# Design review: a minibinder against a Hyphomicrobiales PIN domain protein

The surface covered by the binder was a patch of helices and loops on a PIN domain-containing protein from Hyphomicrobiales, mixing nonpolar side chains with polar groups and exposed backbone. The 70-residue starting minibinder met it mainly through helix 2, with some contact from helix 1.

Target sequence: MRLLLDTHVAIWTLTAPSRVAPHVFESIGDADNTVLVSAVAVWEIAIKHRLGRPDGPPFSGNEAIGHFQTAGFSLLDVTAGHAAMVERLPPIHADPFDRLMLAQAIMENLQLVTYDRHLARYDVALLTWS

Starting binder sequence: DEKEEYKKFKKKIKKAREASLDLIKKGNFNEAYNILELFYRRIGKKAKGEAKELAEEVLKEIKEEIKKNQ

The predicted pose of the binder on its target:
Amino acid sequence: MRLLLDTHVAIWTLTAPSRVAPHVFESIGDADNTVLVSAVAVWEIAIKHRLGRPDGPPFSGNEAIGHFQTAGFSLLDVTAGHAAMVERLPPIHADPFDRLMLAQAIMENLQLVTYDRHLARYDVALLTWS
Amino acid sequence: DEKEEYKKFKKKIKKAREASLDLIKKGNFNEAYNILELFYRRIGKKAKGEAKELAEEVLKEIKEEIKKNQ
Repeated sequence: MRLLLDTHVAIWTLTAPSRVAPHVFESIGDADNTVLVSAVAVWEIAIKHRLGRPDGPPFSGNEAIGHFQTAGFSLLDVTAGHAAMVERLPPIHADPFDRLMLAQAIMENLQLVTYDRHLARYDVALLTWS
Repeated sequence: DEKEEYKKFKKKIKKAREASLDLIKKGNFNEAYNILELFYRRIGKKAKGEAKELAEEVLKEIKEEIKKNQ
């Protein structure tokens, strides 16, 4: 399988893996699966970490890059094509981080790993447990 | 070349160990354990012979270090 982790799932695999359902975590931990974290997720982590809220990520964007790579995840760059694809998504919700990762998942034929089952309203392959 | 592949594994294991120890020093014990567990599942478990033994030894070392700091 080729998995794209959303920002929350990517953070939870490092901070609180019990929040990820066992069968989903098994897929993320399976060395035969490709596991990707988008540059969009790193960008969202950097913003939230700088804000300094108690519930924010406990590491910087640069630290997150190192942690994801050490965990054996690959980073996915954002292309101009990914950004342009966002315009073609139906106007279901406003979150620009989600919409860009959705565009990447669709264009790159990735299964988006998320707790938010409402993303199933998009024409995207999901792995969720909610 | 098996010698080159072993050197690459050993380098990855050393980097993972250093990353986990740094997290322990910062008090981020859950992250230190979870990152190394994922490293083992996705990278270290595929290793063979001495490289696999080293990865398992590092996992044990980090678990013990976390206990000392709790």

All structures and binding effects here were computed, not measured, and may be mistaken. Each mutant was made from, and compared with, the current lead, initially the starting design. Mutations always refer to the binder.

## 1. L23E

Binder L23, in helix 1, rested against target H67. With glutamate there, the mutant scored about level with the starting design and was not kept. E23 still touched H67 and added a hydrogen bond to it, but also brought a negative charge near target E63. The new bond and the repulsion may have cancelled.

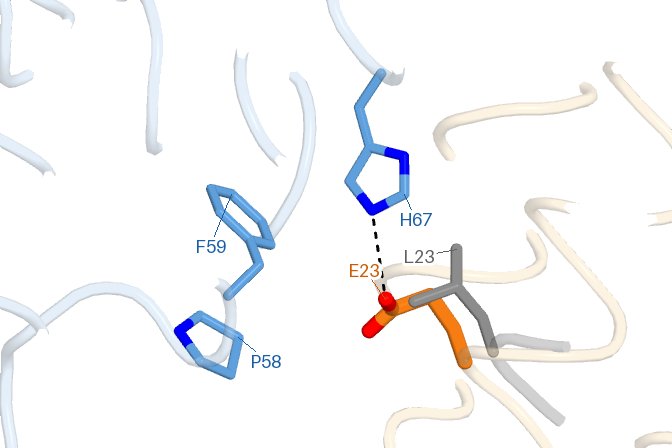
L23E near target P58, F59 and H67, with the old side chain in gray, the new one in orange and target residues in blue. In every panel, a dashed line is a polar contact in that particular model; the text follows the consensus of the predictions, so the two can differ.

## 2. L38D

Binder L38, in helix 2, sat among target T13, F25, A71 and F73. Aspartate was predicted to impair binding severely, and the mutant could not be placed reliably on the target. A short, charged side chain probably could neither fill this largely nonpolar pocket nor make up for the water it would have to shed.

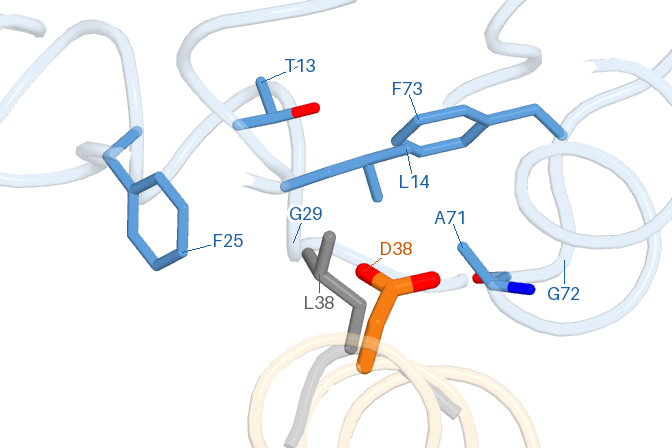
L38D laid onto the earlier design's pose, with target T13, L14, F25, G29, A71, G72 and F73.

## 3. N30H + K46Y

Both positions lay in helix 2, where N30 grazed target L14 and T15, and K46 leaned on target A31. The pair scored below the current lead. H30 and Y46 touched the same residues as their predecessors, so the contacts explained neither the drop nor which mutation caused it.

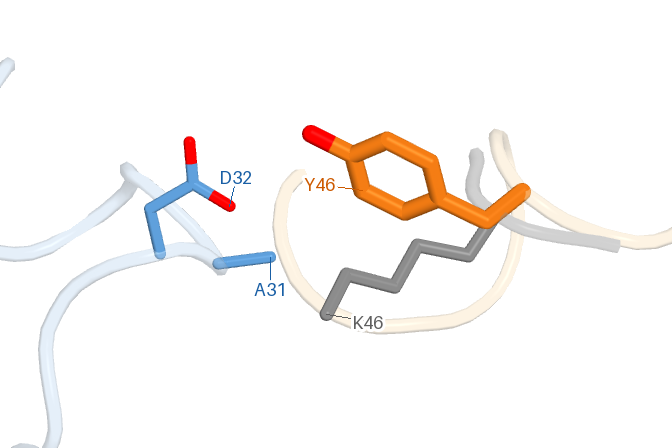
K46Y beside target A31 and D32.

## 4. N30D + E31Q

Binder N30 had only slight contact with target L14 and T15, while its neighbor E31 lay against target T15 and P58. The mutations were predicted to be harmless together, but brought no gain and were dropped. D30 just reached L14, and Q31 shifted to target F59. Moving the negative charge one position along apparently mattered little.

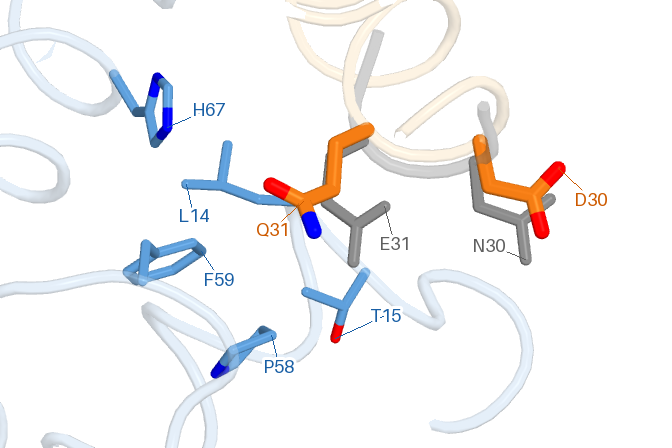
E31Q and N30D with target L14, T15, P58, F59 and H67.

## 5. F39V

Binder F39, in helix 2, only brushed target T70 and A71. The valine mutant was predicted to bind worse. V39 actually made fuller contact with both residues, and binder E31 reached target F59, but binder R42 no longer nestled against target G72. The phenylalanine may have supported the binder's fold, helping to position helix 2.

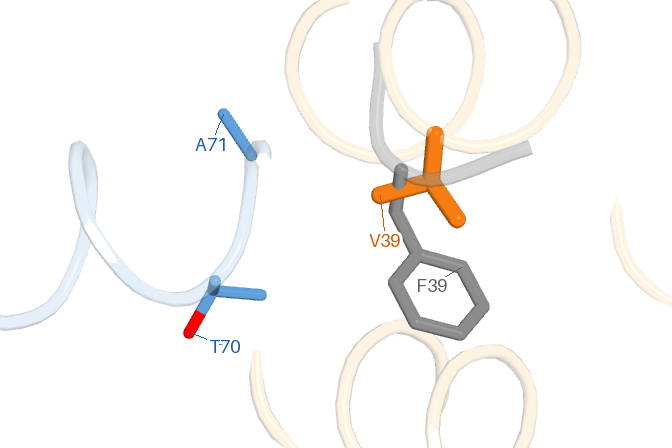
F39V next to target T70 and A71.

## 6. E31I

This mutation put isoleucine in place of the glutamate lying against target T15 and P58. It was predicted to improve binding, and the mutant became the current lead. I31 contacted T15 and target F59, and binder N30 gained a hydrogen bond to the T15 backbone, although binder I35 lost touch with target L14. Glutamine had also reached F59 in mutant 4, alongside N30D, without a gain. The benefit therefore probably came from a nonpolar side chain suiting nonpolar surroundings, beyond simply removing the charge.

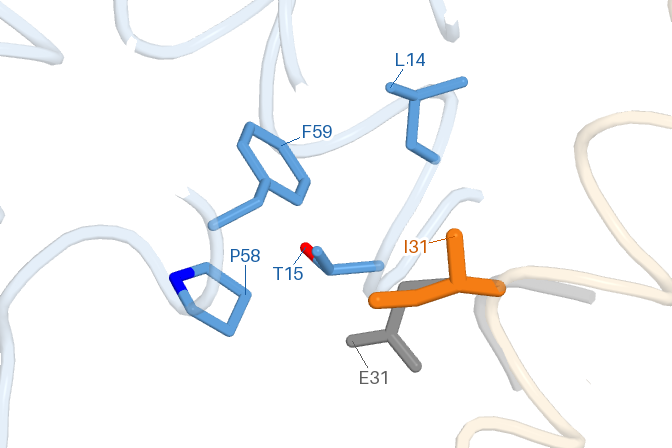
E31I among target L14, T15, P58 and F59.

## 7. R41L + R42L

In helix 2 of the current lead, R41 touched target G29. R42 hydrogen-bonded to the backbone of target I28, D30, N33 and G72, and lay against target G29, V35, G72 and F73. The double leucine mutant scored below the lead.

L41 touched target F25 and G29, L42 kept contact with G29, G72 and F73, and binder F39 formed a backbone hydrogen bond with target A71. However, the hydrogen bonds of R42 were gone. Arginine can donate to several backbone carbonyls at once and leucine's side chain to none, a likely cost, though R41L may have contributed.

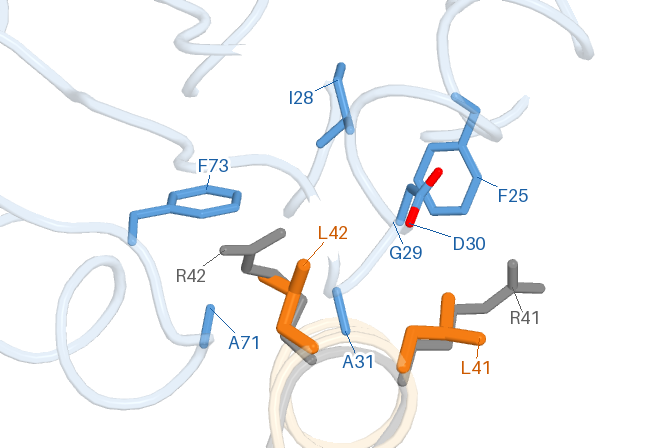
R42L and R41L with target F25, I28, G29, D30, A31, A71 and F73.

## 8. R42V + I43S

Binder R42 held its network of bonds to the target backbone, and the adjacent I43 touched target G72. Replacing both was predicted to be very harmful. V42 reached only target G29 and G72, and S43 had no lasting contact, while binder I35 regained target L14. The shorter side chains probably left this end of the interface poorly filled as well as short of hydrogen bonds.

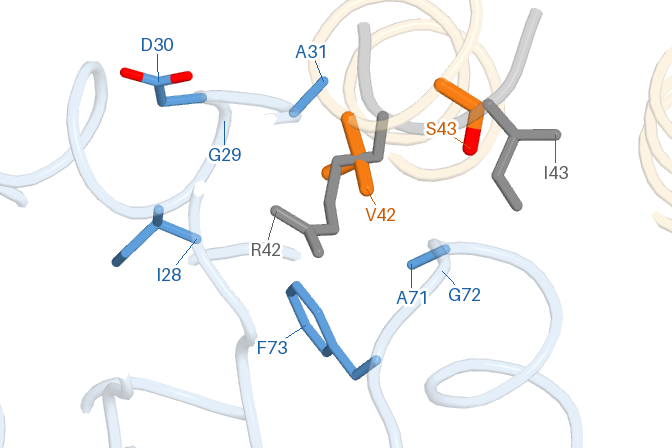
R42V and I43S with target I28, G29, D30, A31, A71, G72 and F73.

## 9. N30Y + F39V

Binder N30 now bonded to the backbone of target T15, and F39 still skimmed target T70 and A71. This combination scored far below the current lead. Y30 lost the bond and only grazed target L14 and T15, while V39 rested on A71. Binder R42 lost its hydrogen bond to target G72 and its packing against G72 and F73. The disturbance of R42 echoed mutant 5 and cast suspicion on F39V, though N30Y may have added to the loss.

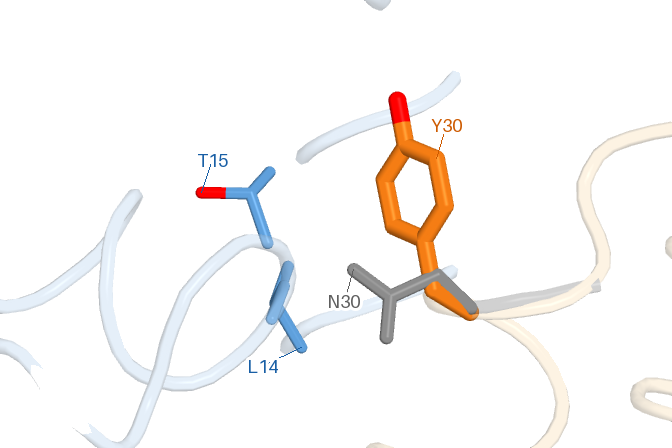
N30Y beside target L14 and T15.

## 10. I31W + R42M

Binder I31 lay against target T15 and F59, and R42 gripped the backbone around target I28, D30, N33 and G72. The mutant was predicted to bind much worse, and no dependable binding arrangement emerged. Methionine could not supply arginine's hydrogen bonds, and tryptophan may have been too bulky at position 31, but the two effects could not be separated.

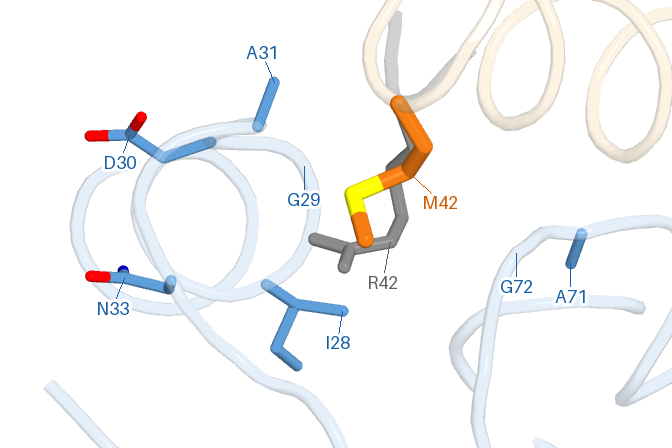
R42M with target I28, G29, D30, A31, N33, A71 and G72.

## 11. R42Q + K46R

Here glutamine replaced the backbone-bonding R42, and arginine replaced K46, which touched target A31. A large impairment of binding was predicted. R46 kept the A31 contact. Q42 bonded to the backbone of target I28 and D30, but lost the bonds to target N33 and G72 and all of arginine's packing. Although K46R was not tested alone, this suggested that position 42 needed arginine's reach and charged tip, and that polarity alone was insufficient.

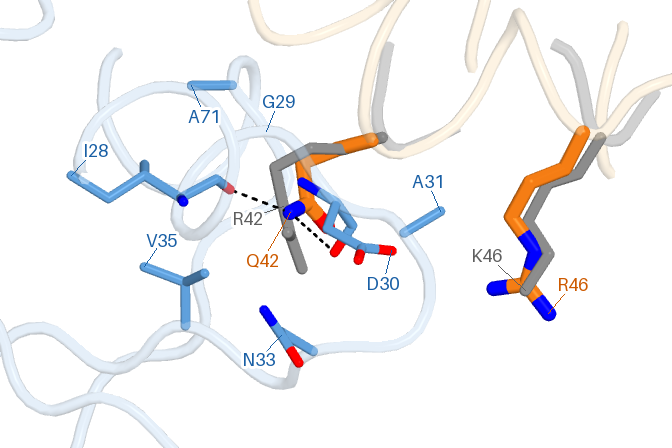
R42Q and K46R with target I28, G29, D30, A31, N33, V35 and A71.

## 12. I35V

Binder I35, in helix 2, contacted target H67 and T70. Shortening it to valine was predicted to leave binding about unchanged, and the lead stayed. V35 kept both contacts, while binder I31 gained target H67 and binder R42 lost its packing against target G72. Isoleucine's extra carbon apparently contributed little.

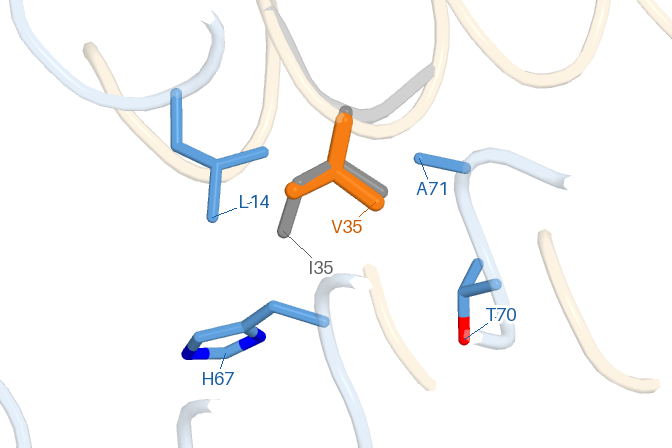
I35V among target L14, H67, T70 and A71.

## 13. N30Y + L38W

Binder N30 bonded to the target T15 backbone, and L38 occupied the pocket of target T13, F25, A71 and F73. The mutant scored neither clearly above nor below the lead and was set aside. W38 kept those pocket contacts, reached target I28 and G29, and hydrogen-bonded to the T13 backbone. Y30 lost its position's bond and just skimmed target L14. The pocket seemed to accept a large aromatic ring, though any benefit may have been offset by N30Y.

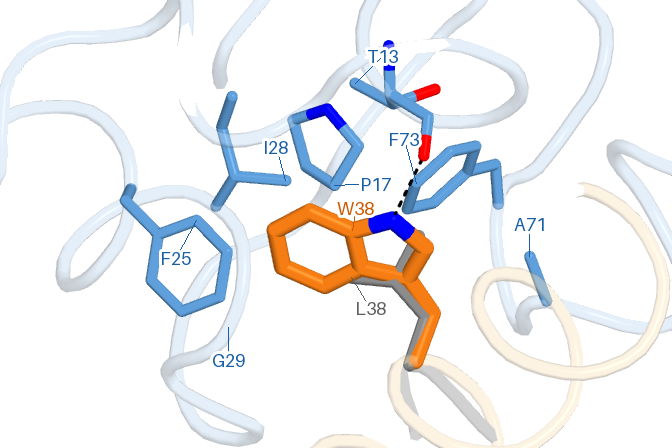
L38W with target T13, P17, F25, I28, G29, A71 and F73.

## 14. N28M + I35L

Binder N28, in the loop before helix 2, had no persistent target contact, while I35 touched target H67 and T70. Together the mutations scored above the current lead, and both were carried forward. M28 settled against target P58, and L35 added target L14 and A71 to the existing contacts. Methionine probably extended the nonpolar interface, and leucine's branching farther from the backbone may have fitted better than isoleucine's or valine's. Neither was tested alone, so the gain belonged to the pair.

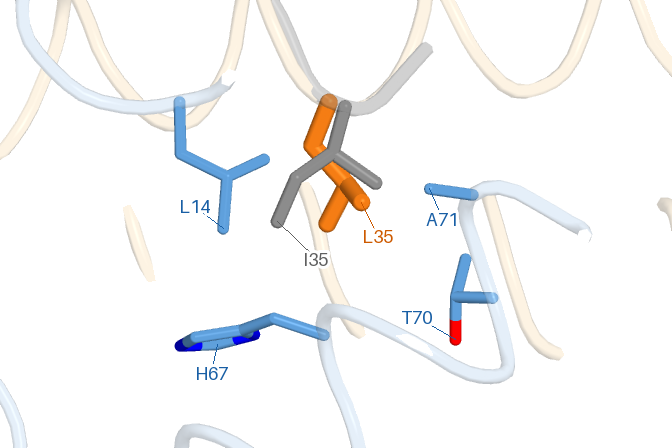
I35L among target L14, H67, T70 and A71.

## 15. A19L + K26R

In helix 1, A19 made no regular contact with the target, and K26 formed a salt bridge with target E63. The pair was predicted to be harmless but no better, and was not retained. L19 reached target H67 and T70, and R26 preserved the bridge. The added contact may have been too peripheral to matter.

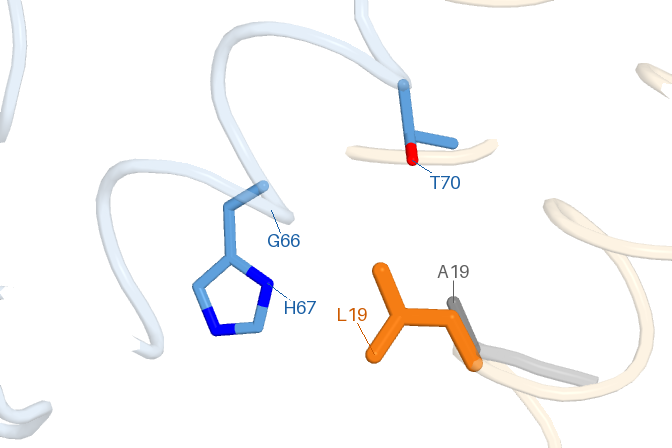
A19L near target G66, H67 and T70.

## 16. K15E + L36I

Neither K15, in helix 1, nor L36, in helix 2, was in sustained contact with the target. The mutant was predicted to bind better and became the current lead. E15 and I36 also stayed clear of the target, and the only contact change was binder R41 losing target F25. The contacts did not explain the gain; an effect on the binder's fold or overall charge was possible.

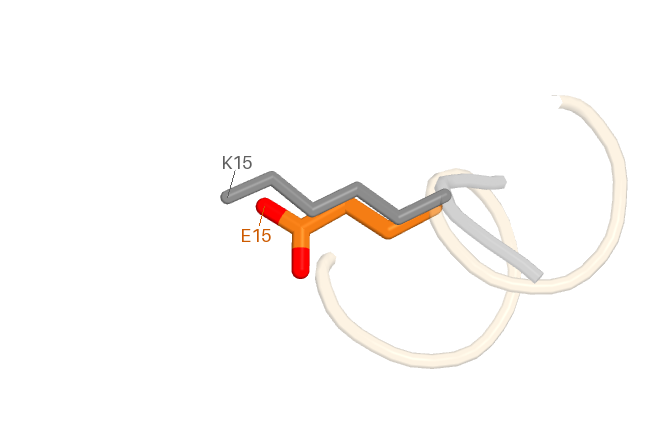
K15E, with no target residue close enough to be drawn.

## 17. V58L

Binder V58 lay in helix 3, off the interface. Leucine scored about the same and was not adopted. L58 likewise made no stable target contact, although binder F39 moved against target T70. This conservative swap was probably absorbed within the binder.

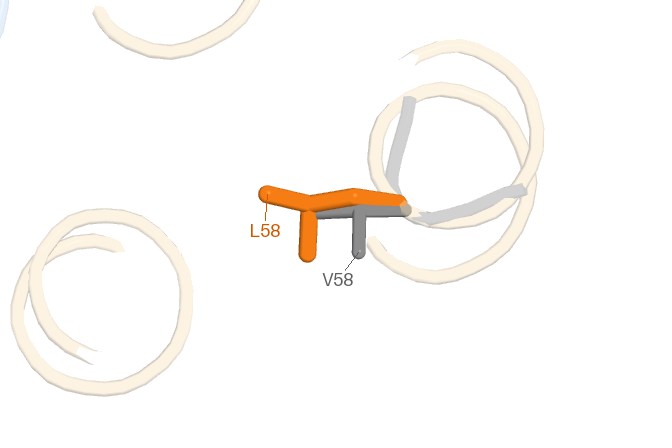
V58L, with no target residue near enough to be shown.

## 18. K26R

Binder K26 formed the salt bridge with target E63. On its own, arginine was predicted to be neutral for binding, so lysine stayed. R26 made the same bridge, suggesting, as in mutant 15, that either positive side chain served.

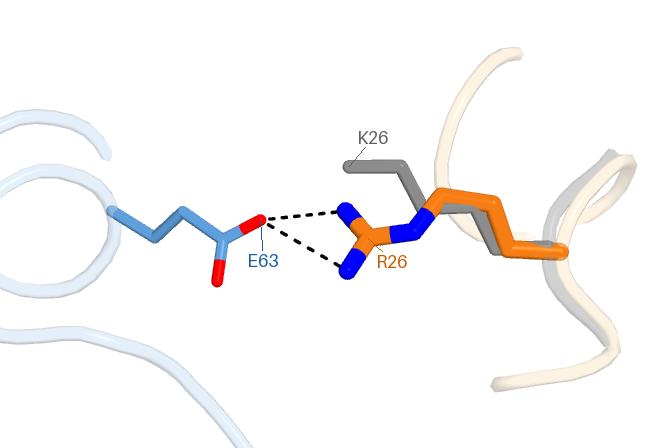
K26R beside target E63.

## The resulting design

The best design was mutant 16, carrying K15E + N28M + E31I + I35L + L36I. It scored far above the starting design, and its interface was predicted with confidence.

Final binder sequence: DEKEEYKKFKKKIKEAREASLDLIKKGMFNIAYNLIELFYRRIGKKAKGEAKELAEEVLKEIKEEIKKNQ

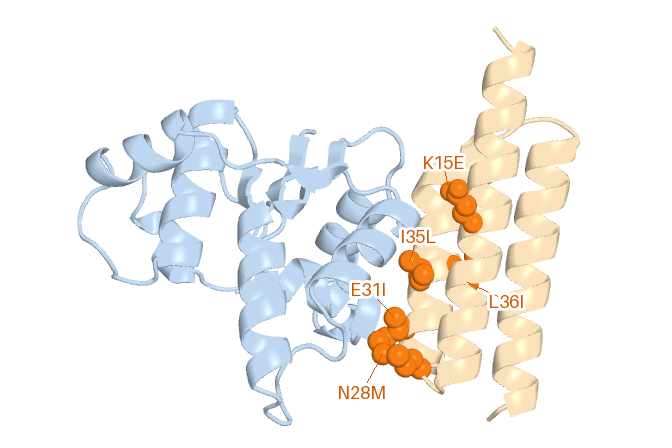
The whole final complex, with the target in pale blue, the binder in pale orange and side chains that differ from the start as orange spheres.

## What this target wanted from a binder

The predictions favored an interface carried by helix 2, with a nonpolar side chain at binder position 38 and arginine at 42. Leucine suited the pocket of target T13, F25, A71 and F73, and tryptophan appeared tolerable. R42 bonded to the backbone of target I28, D30, N33 and G72, and every mutant replacing it scored lower, though each carried a second mutation.

Further along, the predictions favored isoleucine at binder position 31, against target L14, T15, P58 and F59. They also favored the pairing of M28, over target P58, with L35, among target L14, H67, T70 and A71. Binder N30 and N34 supplied hydrogen bonds to the backbone of target T15 and L14, and either lysine or arginine at binder position 26 matched target E63. K15E + L36I was predicted to help from outside the interface, for unclear reasons.

The changes to avoid, on these predictions, were aspartate in the position 38 pocket, loss of R42, and shrinking binder F39 to valine despite its slight target contact. Extra contacts alone, such as those of binder L19, did not ensure better predicted binding.